Our target was thymidylate kinase (dtmk-1) from Caenorhabditis elegans: MATDQKRGLLIVFEGLDRSGKSTQAKRLVESINKKSTESGDASSSPSAVLQAFPDRSSSIGKLIDQYLRKEIDMDEHALHLLFSADRFSKNQMIRDNIAKGIDVICDRYCYSGVAYSLAKGLPEQWVRSSDVGLPKPDAVLFFDVSPEVAAQRGGFGEERLETATIQQKVAAVMPTLRDDAYWKTVNADGDLDSVEKNVFRIYENLDREKPFESLEKI

Our starting binder was an antibody Fv: VH: QITLKESGPTLVKPTQTLTLTCTVSGFSLSSYGVHWIRQPPGKALEWLGVIYSGGSTDYNAAFMSRLTITKDNSKNQVVLTMNNMDPVDTATYYCARKGYYGWGSYFDYWGQGTLVTVSS VL: DIQMTQSPSSLSASVGDRVTITCKASQDISDYVAWYQQKPGKAPKLLIYDASNLETGVPDRFSGSGYGTDFTFTISSLQPEDIATYFCQQYDNWPLTFGQGTKLEIK

Predicted starting complex, target first:
């Protein structure tokens, strides 16, 4: 007998470095869990969880972390596949949470993987194929930030993928991945509180009645 | 520079199928969805449906049994097909593009519209 | 479907007057309202989205406000070029629905 409980949502945050998306992902998870507690749901389980990609604490993520901190080199095709493997290593966890009615907020997903590899000049068809089979998000919140505002937010250039050249190429590629059926563009130039309010409005408006599907090609 | 333009027949007989084409310029159909909206004379605008940039569609339930929206990204064309036309379907038909920001379907660019009259 | 009841249906005013048009939604739609201007024979033009946000390039004499069910559109000082039909649109839920419009004329 099918359960009457509504499934959780898979919500992906994408955007350039220093777009504020990671802060906003954390704030959204906190807001969802706060409202659940206030409505008297005394469950020991959260109503939302945060999943960052890459997961630098996993075995796969530790290799990626070493690359990003310039401790090792690797072939760009191998790196692309490691990022994809990192996402697949969480596939079951994501599906299990969704089935339990728990929202999963991803800080980056396959769209980052595709955009960075395309920015490095890897073949497009090959790049787009490796994440086929991951769960399709209910929404992608794309954080669109001006270069001027992004530059003022600090934390620039310490890791391998944080150069201005790569970020510029990623900025050109990322919009080409858009599908406005489920991508929502967030104006990220505002202060953190105004952006947070807009993010929560998008969340509240999402449809929980759609089937939970696998990705086709991106 | 962004434009949308509706084209097709201005007169259709009852029971016939209407086909309208929206030709776009200044943006890509691979990046933006296009909506169809109509306005019967003297009445409020009615939303008909959308084709998203990825090719999926949503239709107003009141019209979905007779409505199909398709597109050809390479030709910059979106096509509305509406079967079994009736005189009450007489209206100006618009295509429109959703605004870039936010979560809602408000329309930042519209075509000029084309009047379609349904009569014998 | 969500009904948008717009009033008045027509309005005459003098240049320089403050003009107010309202829309009432049949249910709470938060602030998911847009306002459009349409001149005869022309495409609709977006003026305001999310109830109060002015679209780029729109003069600041236009404004909007409201939350929930009651929404107001204002022209602070009417200009001759503002002769048009104005209408609201909700986008809280499918199907998208529109007010019937207010025809604005100069006395």
């Amino acid at each position: 007998m099918a359960t009457d409980q509504k499934r959780g949502l898979l919500i992906v945050f994408e955007g350039l470095d220093r777009s504020g998306k990671s802060t906003q992902a954390k704030r959204l998870v906190e807001s969802i869990n706060k409202k659940s507690t206030e409505s008297g749901d005394a469950s020991s389980s959260p109503s939302a969880v945060l999943q960052a990609f890459p997961d630098r604490s996993s075995s796969i993520g530790k290799l990626i972390d070493q690359y990003l901190r310039k401790e090792i080199d690797m072939d760009e095709h191998a790196l692309h596949l490691l990022f994809s493997a990192d996402r697949f290593s969480k596939n079951q966890m994501i599906r299990d949470n969704i089935a339990k009615g728990i929202d999963v907020i991803c800080d980056r997903y396959c769209y980052s993987g595709v955009a960075y590899s395309l920015a490095k000049g890897l073949p497009e068809q090959w790049v787009r194929s490796s994440d086929v089979g991951l769960p399709k998000p209910d929404a992608v919140l794309f954080f669109d930030v001006s270069p001027e505002v992004a530059a003022q937010r600090g934390g620039f250039g310490e890791e391998r993928l944080e150069t201005a050249t790569i970020q510029q190429k990623v900025a050109a590629v990322m919009p080409t991945l858009r599908d406005d059926a489920y991508w929502k563009t967030v104006n990220a130039d505002g202060d953190l509180d105004s952006v947070e309010k807009n993010v929560f409005r998008i969340y509240e408006n999402l449809d929980r009645e759609k089937p939970f599907e696998s990705l086709e090609k991106i | 520079q962004i434009t949308l333009k509706e084209s097709g027949p201005t007169l259709v007989k009852p029971t016939q199928t209407l086909t309208l084409t929206c030709t776009v310029s200044g943006f890509s159909l691979s990046s933006y969805g296009v909506h169809w909206i109509r306005q019967p004379p003297g009445k409020a605008l009615e939303w008909l449906g959308v084709i998203y940039s990825g090719g999926s569609t949503d239709y107003n339930a009141a019209f979905m049994s007779r409505l199909t929206i398709t597109k050809d990204n390479s030709k910059n064309q979106v096509v509305l097909t509406m079967n079994n036309m009736d005189p009450v379907d007489t209206a100006t038909y618009y295509c429109a593009r959703k605004g870039y920001y936010g979560w809602g379907s408000y329309f930042d660019y519209w075509g000029q519209g084309t009047l379609v009259t349904v009569s014998s | 479907d969500i009904q948008m009841t717009q009033s008045p249906s027509s309005l005459s005013a003098s240049v320089g007057d403050r003009v107010t048009i309202t829309c009432k939604a049949s249910q709470d739609i938060s602030d998911y309202v847009a306002w459009y201007q349409q001149k005869p024979g022309k495409a609709p033009k977006l003026l305001i989205y999310d109830a109060s946000n002015l679209e780029t390039g729109v003069p600041d004499r236009f404004s909007g406000s409201g939350y929930g069910t009651d929404f107001t559109f204002t022209i602070s000082s009417l200009q001759p070029e503002d002769i048009a039909t104005y209408f609201c649109q909700q986008y809280d839920n499918w199907p998208l629905t529109f007010g019937q419009g207010t025809k604005l004329e100069i006395k």

I'll mark heavy-chain residues HC and light-chain residues LC, numbered sequentially along each chain rather than by an antibody scheme. Residues with neither label are the target's. Every structure and binding effect I describe was computed, not measured.

The site had three parts. A loop, R178 to A181, met HC S31, HC G33 and HC Y52 through HC G54. A strand, T185 to N187, and nearby D144 met the third heavy-chain loop. Finally, a helix presented I202 to HC W103, N205 to LC Y32, and R201 to LC D31 and LC D50.

## Candidate 1

We began with HC G99→D + LC S30→Y + LC W94→Y, at positions with no steady hold on the target. In predicted binding, these substitutions left the binder on par with the running best, our starting design, and were set aside. None of the new residues engaged the target either, which may be why so little changed.

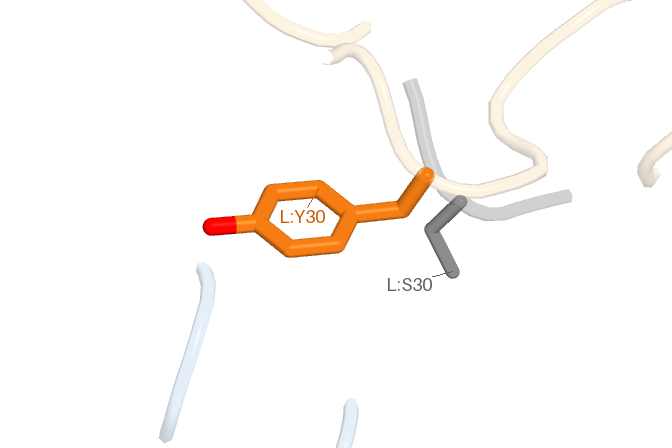
Here is LC S30→Y, old side chain gray and new orange, with no target residue (blue in other close-ups) near enough to draw. Each close-up shows one of several predicted models, with close polar atoms joined by dashes; a bond that most other predictions lack is treated as absent in the text.

## Candidate 2

Next came HC Y106→P + LC S30→Y + LC W94→Y, again replacing residues without lasting target contacts. Introduced into the binder, they gave a computed affinity that was severely compromised, and were dropped. No bound arrangement could be modelled reliably. Proline restricts the backbone, so it may have distorted the third heavy-chain loop, though it was not tested alone.

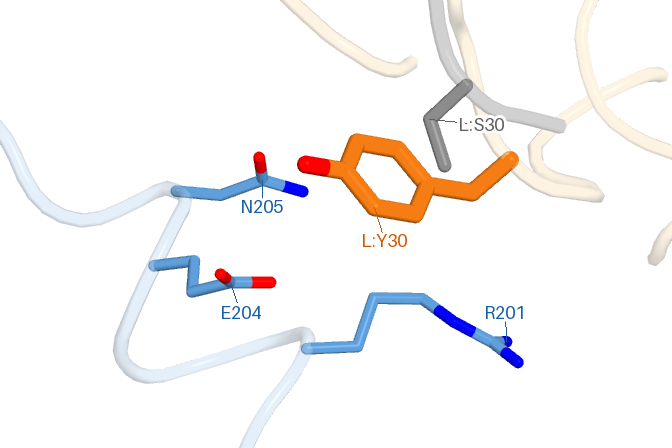
LC S30→Y is shown with target R201, E204 and N205.

## Candidate 3

In HC S105→A + LC S30→Y + LC W94→Y, the same light-chain pair accompanied a change at another residue that did not engage the target. Had these been adopted, the target would have been held about equally tightly, by prediction, so the start remained the running best. LC Y30 grazed E204 and N205, and HC W103 settled against L206, apparently too little to matter.

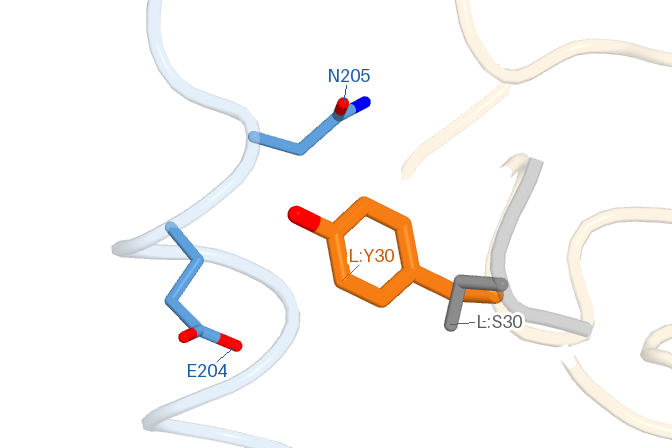
LC S30→Y appears beside target E204 and N205.

## Candidate 4

Then we had HC S30→R + LC S30→Y + LC W94→Y. Of the old residues, only HC S30 reached the target, brushing R178. Carrying these substitutions, the binder was predicted to be much the same as the running best, which stayed.

The arginine also just brushed R178, and LC Y30 grazed N205. HC W103 gained packing against L206, and LC D31 against R201, while HC Y101 lost its D144 hydrogen bond and V186 contact. Perhaps gains and losses cancelled.

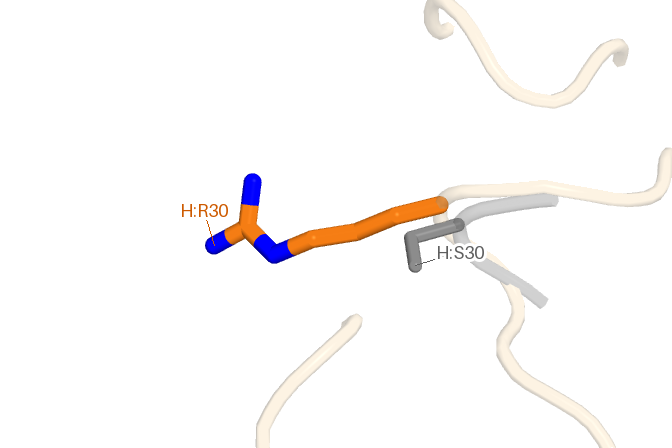
This is HC S30→R, with no target residue close enough to show.

## Candidate 5

Now consider HC G102→L + LC S30→Y + LC W94→Y. The glycine made a backbone-to-backbone hydrogen bond with T185, while the other two had no steady partners. For binding the target, this set made the binder far inferior to the running best in the prediction, and it was discarded.

No dependable complex emerged. My inference is that leucine could not fit where the two backbones came so close, although it did not arrive alone.

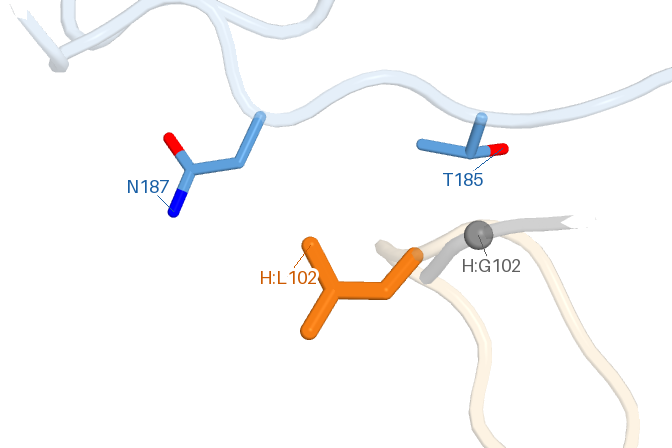
HC G102→L is drawn with target T185 and N187.

## Candidate 6

LC S30→Y + LC W94→Y + LC L96→W changed only the light chain, at positions lacking stable target contacts. Together they gave an improved predicted affinity, and all three went forward as the running best.

LC Y30 only skimmed E204, and the other two stayed off the target, so contacts did not explain the gain. Since the tyrosine pair had brought no benefit in other company, I suspect LC W96, at a position that usually faces the heavy chain and could support its loops.

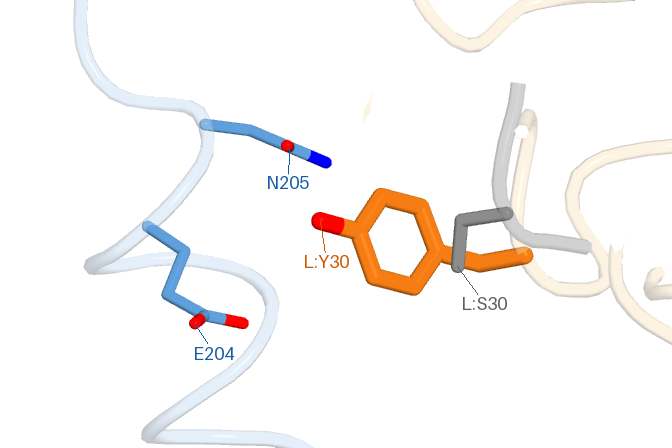
We see LC S30→Y near target E204 and N205.

## Candidate 7

LC Y30→W + LC W96→L enlarged the ring that skimmed E204 and removed a tryptophan with no target partner. With these adopted, the target was expected to be held much more weakly, so neither was kept.

Yet LC W30 now lay against E204, and LC Y32 against N205. Losing internal support from LC W96 may have outweighed that packing, but the two substitutions were not separated.

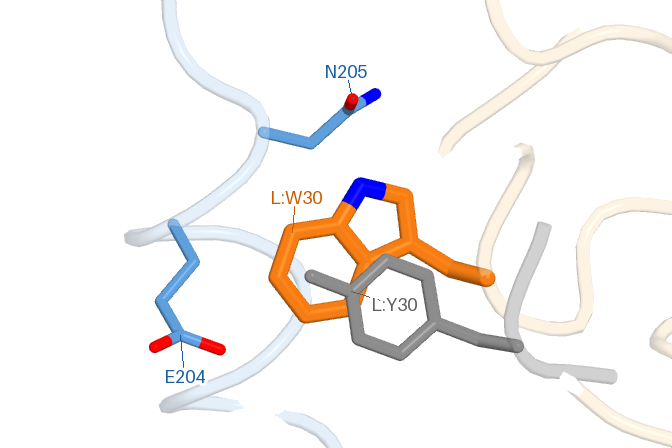
LC Y30→W is shown alongside target E204 and N205.

## Candidate 8

In LC N53→R + LC W96→L, neither outgoing residue touched the target consistently. Carrying both, the binder was modelled as far weaker than the running best, which stood.

LC R53 just reached N198, and HC K98 came close to R178, putting two positive charges together. That repulsion, the missing tryptophan, or both could have been responsible.

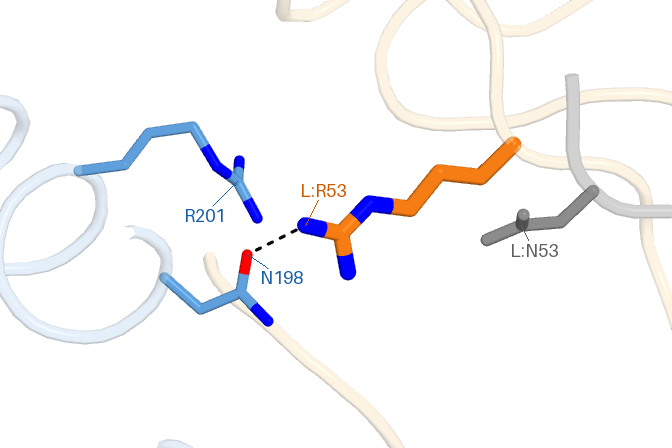
LC N53→R appears with target N198 and R201.

## Candidate 9

HC Y106→H + LC W96→L shrank two aromatic residues, neither in steady contact with the target. In computed binding, this probably made the binder inferior to the running best, and it was not retained.

Neither replacement found the target. HC Y101 lost its packing against V186, and HC K98 again approached R178, suggesting an indirect disturbance of that loop.

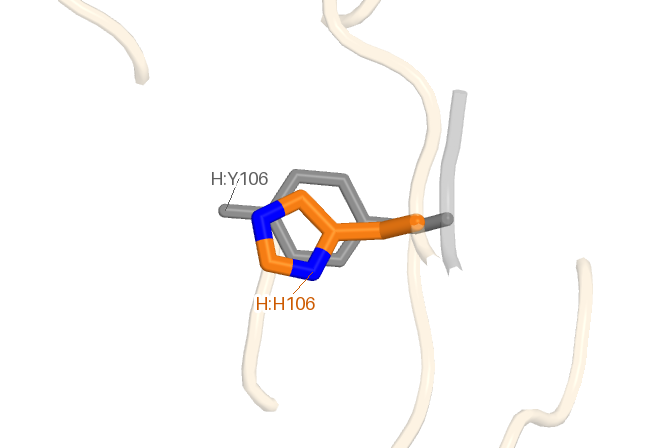
Here is HC Y106→H, with no target residue within drawing distance.

## Candidate 10

Next was HC S105→D + LC N53→R + LC Y91→H + LC W96→L. None of the outgoing residues had a stable target partner. Once introduced, the four improved the predicted affinity, and this became the running best.

LC R53 hydrogen-bonded to N198, while the other three made no steady contact. HC K98 packed against D180 and bonded to its backbone, though it sat near positively charged K184, and HC Y101 lost packing against D144.

Notice that this differed from candidate 8 only by HC S105→D + LC Y91→H. That pair therefore made the difference, perhaps by repositioning the third heavy-chain loop, and LC W96 was evidently not indispensable.

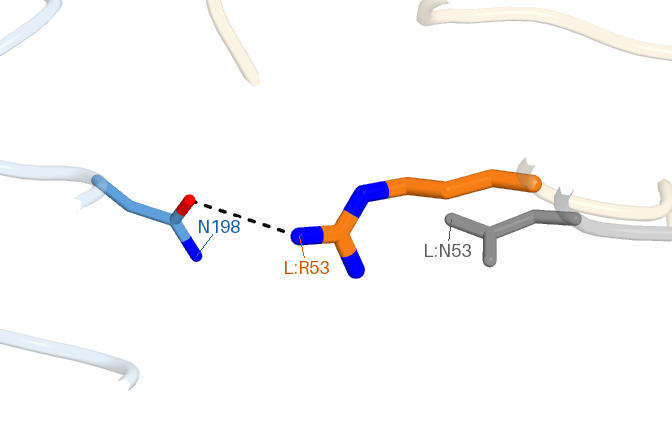
LC N53→R is drawn beside target N198.

## Candidate 11

HC Y52→N + LC D31→Q replaced a ring resting on D180 and A181, and an acid salt-bridged to R201. Had they been adopted, the target would have been held more weakly, according to the prediction, so the running best stayed.

HC N52 kept only A181, and neutral LC Q31 lay against R201 without a salt bridge. HC Y101 regained packing against D144 and LC Y30 hydrogen-bonded to R208, but these apparently could not repay the loss of the ring, the charge, or both.

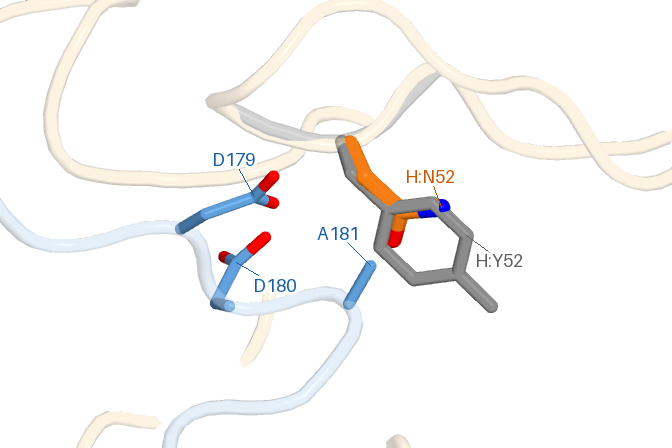
HC Y52→N is shown with target D179, D180 and A181.

## Candidate 12

Then came HC S31→H + HC Y32→H + HC K98→H. The serine's backbone bonded to R178, the tyrosine brushed R178 and D180, and the lysine held D180 while lying near K184. With these histidines, the binder was predicted to be about as strong as the running best, and they were left behind.

HC H31 kept the backbone bond, which needs no particular side chain, and HC H32 kept the light contacts. HC H98 still packed against D180, shedding both the hydrogen bond and the like-charge pairing, plausibly an even trade. Elsewhere, D144's hydrogen bond passed from HC Y101 to HC Y100, LC Y30 bonded to R208, and LC D50 rested against R201.

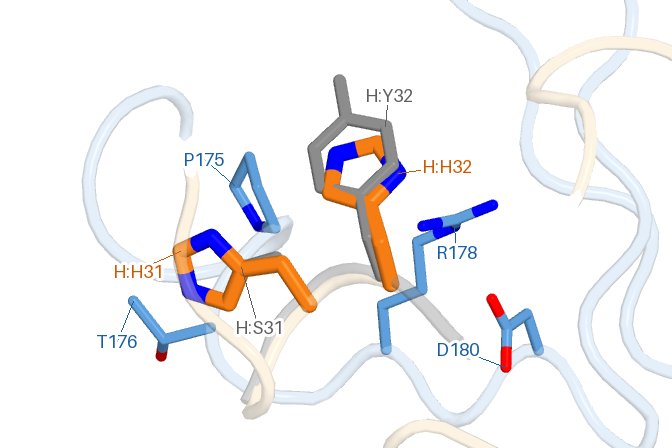
HC S31→H + HC Y32→H appear with target P175, T176, R178 and D180.

## Candidate 13

In HC H35→N + LC R53→Y + LC L96→W, only the outgoing arginine had a steady contact, its hydrogen bond to N198. In terms of predicted binding, these made the binder superior to the running best, and all three were carried forward.

LC Y53 merely grazed N198, and the other two stayed off the target. HC Y101 regained packing against D144, while HC K98 lost both its bond to D180 and its closeness to K184. Better loop support and less repulsion are plausible reasons, but no single substitution can take the credit.

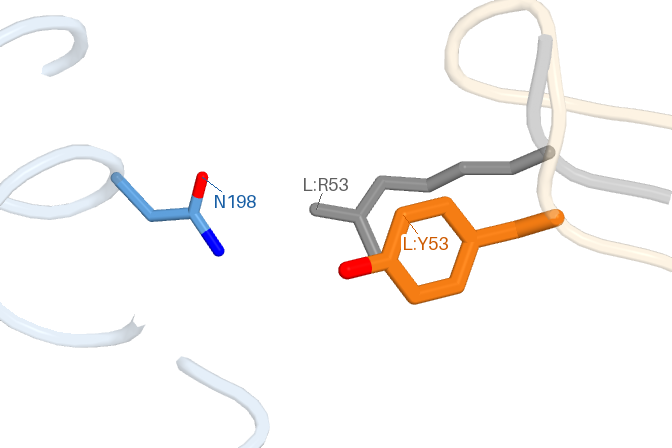
We see LC R53→Y next to target N198.

## Candidate 14

LC Y94→F removed a hydroxyl from a residue without a lasting target contact. Introduced alone, it gave a computed affinity that was essentially conserved, and the tyrosine stayed.

The phenylalanine did not engage the target either, so the hydroxyl seemed unimportant. HC K98 moved near K184 and HC Y101 lost packing against D144, without evident cost, which cautions against leaning on those contacts to explain candidate 13.

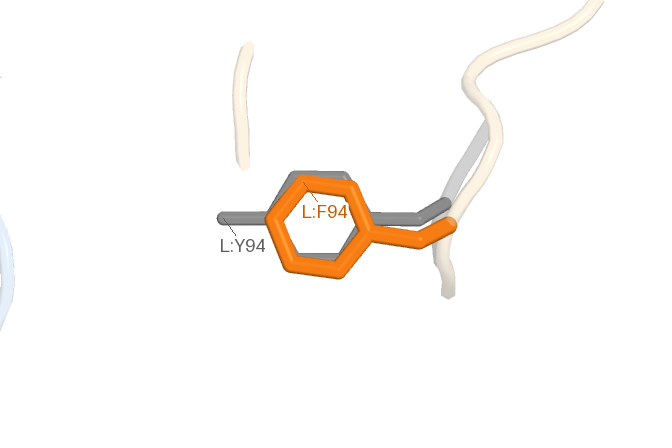
This is LC Y94→F, with no target residue near enough to include.

## What the predictions favored

The best design overall was candidate 13: VH: QITLKESGPTLVKPTQTLTLTCTVSGFSLSSYGVNWIRQPPGKALEWLGVIYSGGSTDYNAAFMSRLTITKDNSKNQVVLTMNNMDPVDTATYYCARKGYYGWGDYFDYWGQGTLVTVSS VL: DIQMTQSPSSLSASVGDRVTITCKASQDIYDYVAWYQQKPGKAPKLLIYDASYLETGVPDRFSGSGYGTDFTFTISSLQPEDIATYFCQQHDNYPWTFGQGTKLEIK

It carried HC H35→N + HC S105→D + LC S30→Y + LC N53→Y + LC Y91→H + LC W94→Y + LC L96→W. It was predicted to bind far better than the start, with a confidently modelled interface.

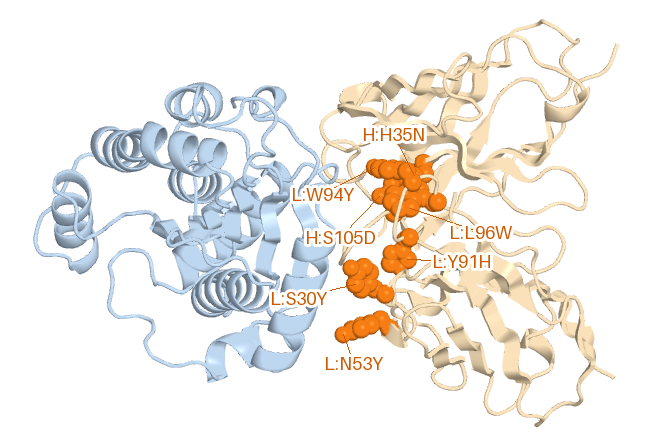
The whole complex shows the target in pale blue and the binder in pale orange, with side chains that differ from the start as orange spheres.

So what did this target want? At its R178 to A181 loop, the favored design used backbone hydrogen bonds from HC S31, HC G33 and HC G54, a small polar residue at HC S53, and packing from aromatic HC Y52 and from HC K98. Along the strand, it used the rings of HC Y100 and HC Y101, the latter bonding to D144, and a glycine at HC 102 to meet the T185 backbone. At the helix, bulky HC W103 covered I202, N205 and L206, acidic LC D31 and aromatic LC Y30 met R201, and LC D92 bonded to N205.

The predictions favored keeping those contacts and adjusting the residues behind them, in combinations that included LC W96 or HC D105 with LC H91. They disfavored sets that put bulk at HC 102, put proline at HC 106, or removed the HC Y52 ring along with the LC D31 charge. And an extra contact at the rim was, by itself, no sign of tighter predicted binding.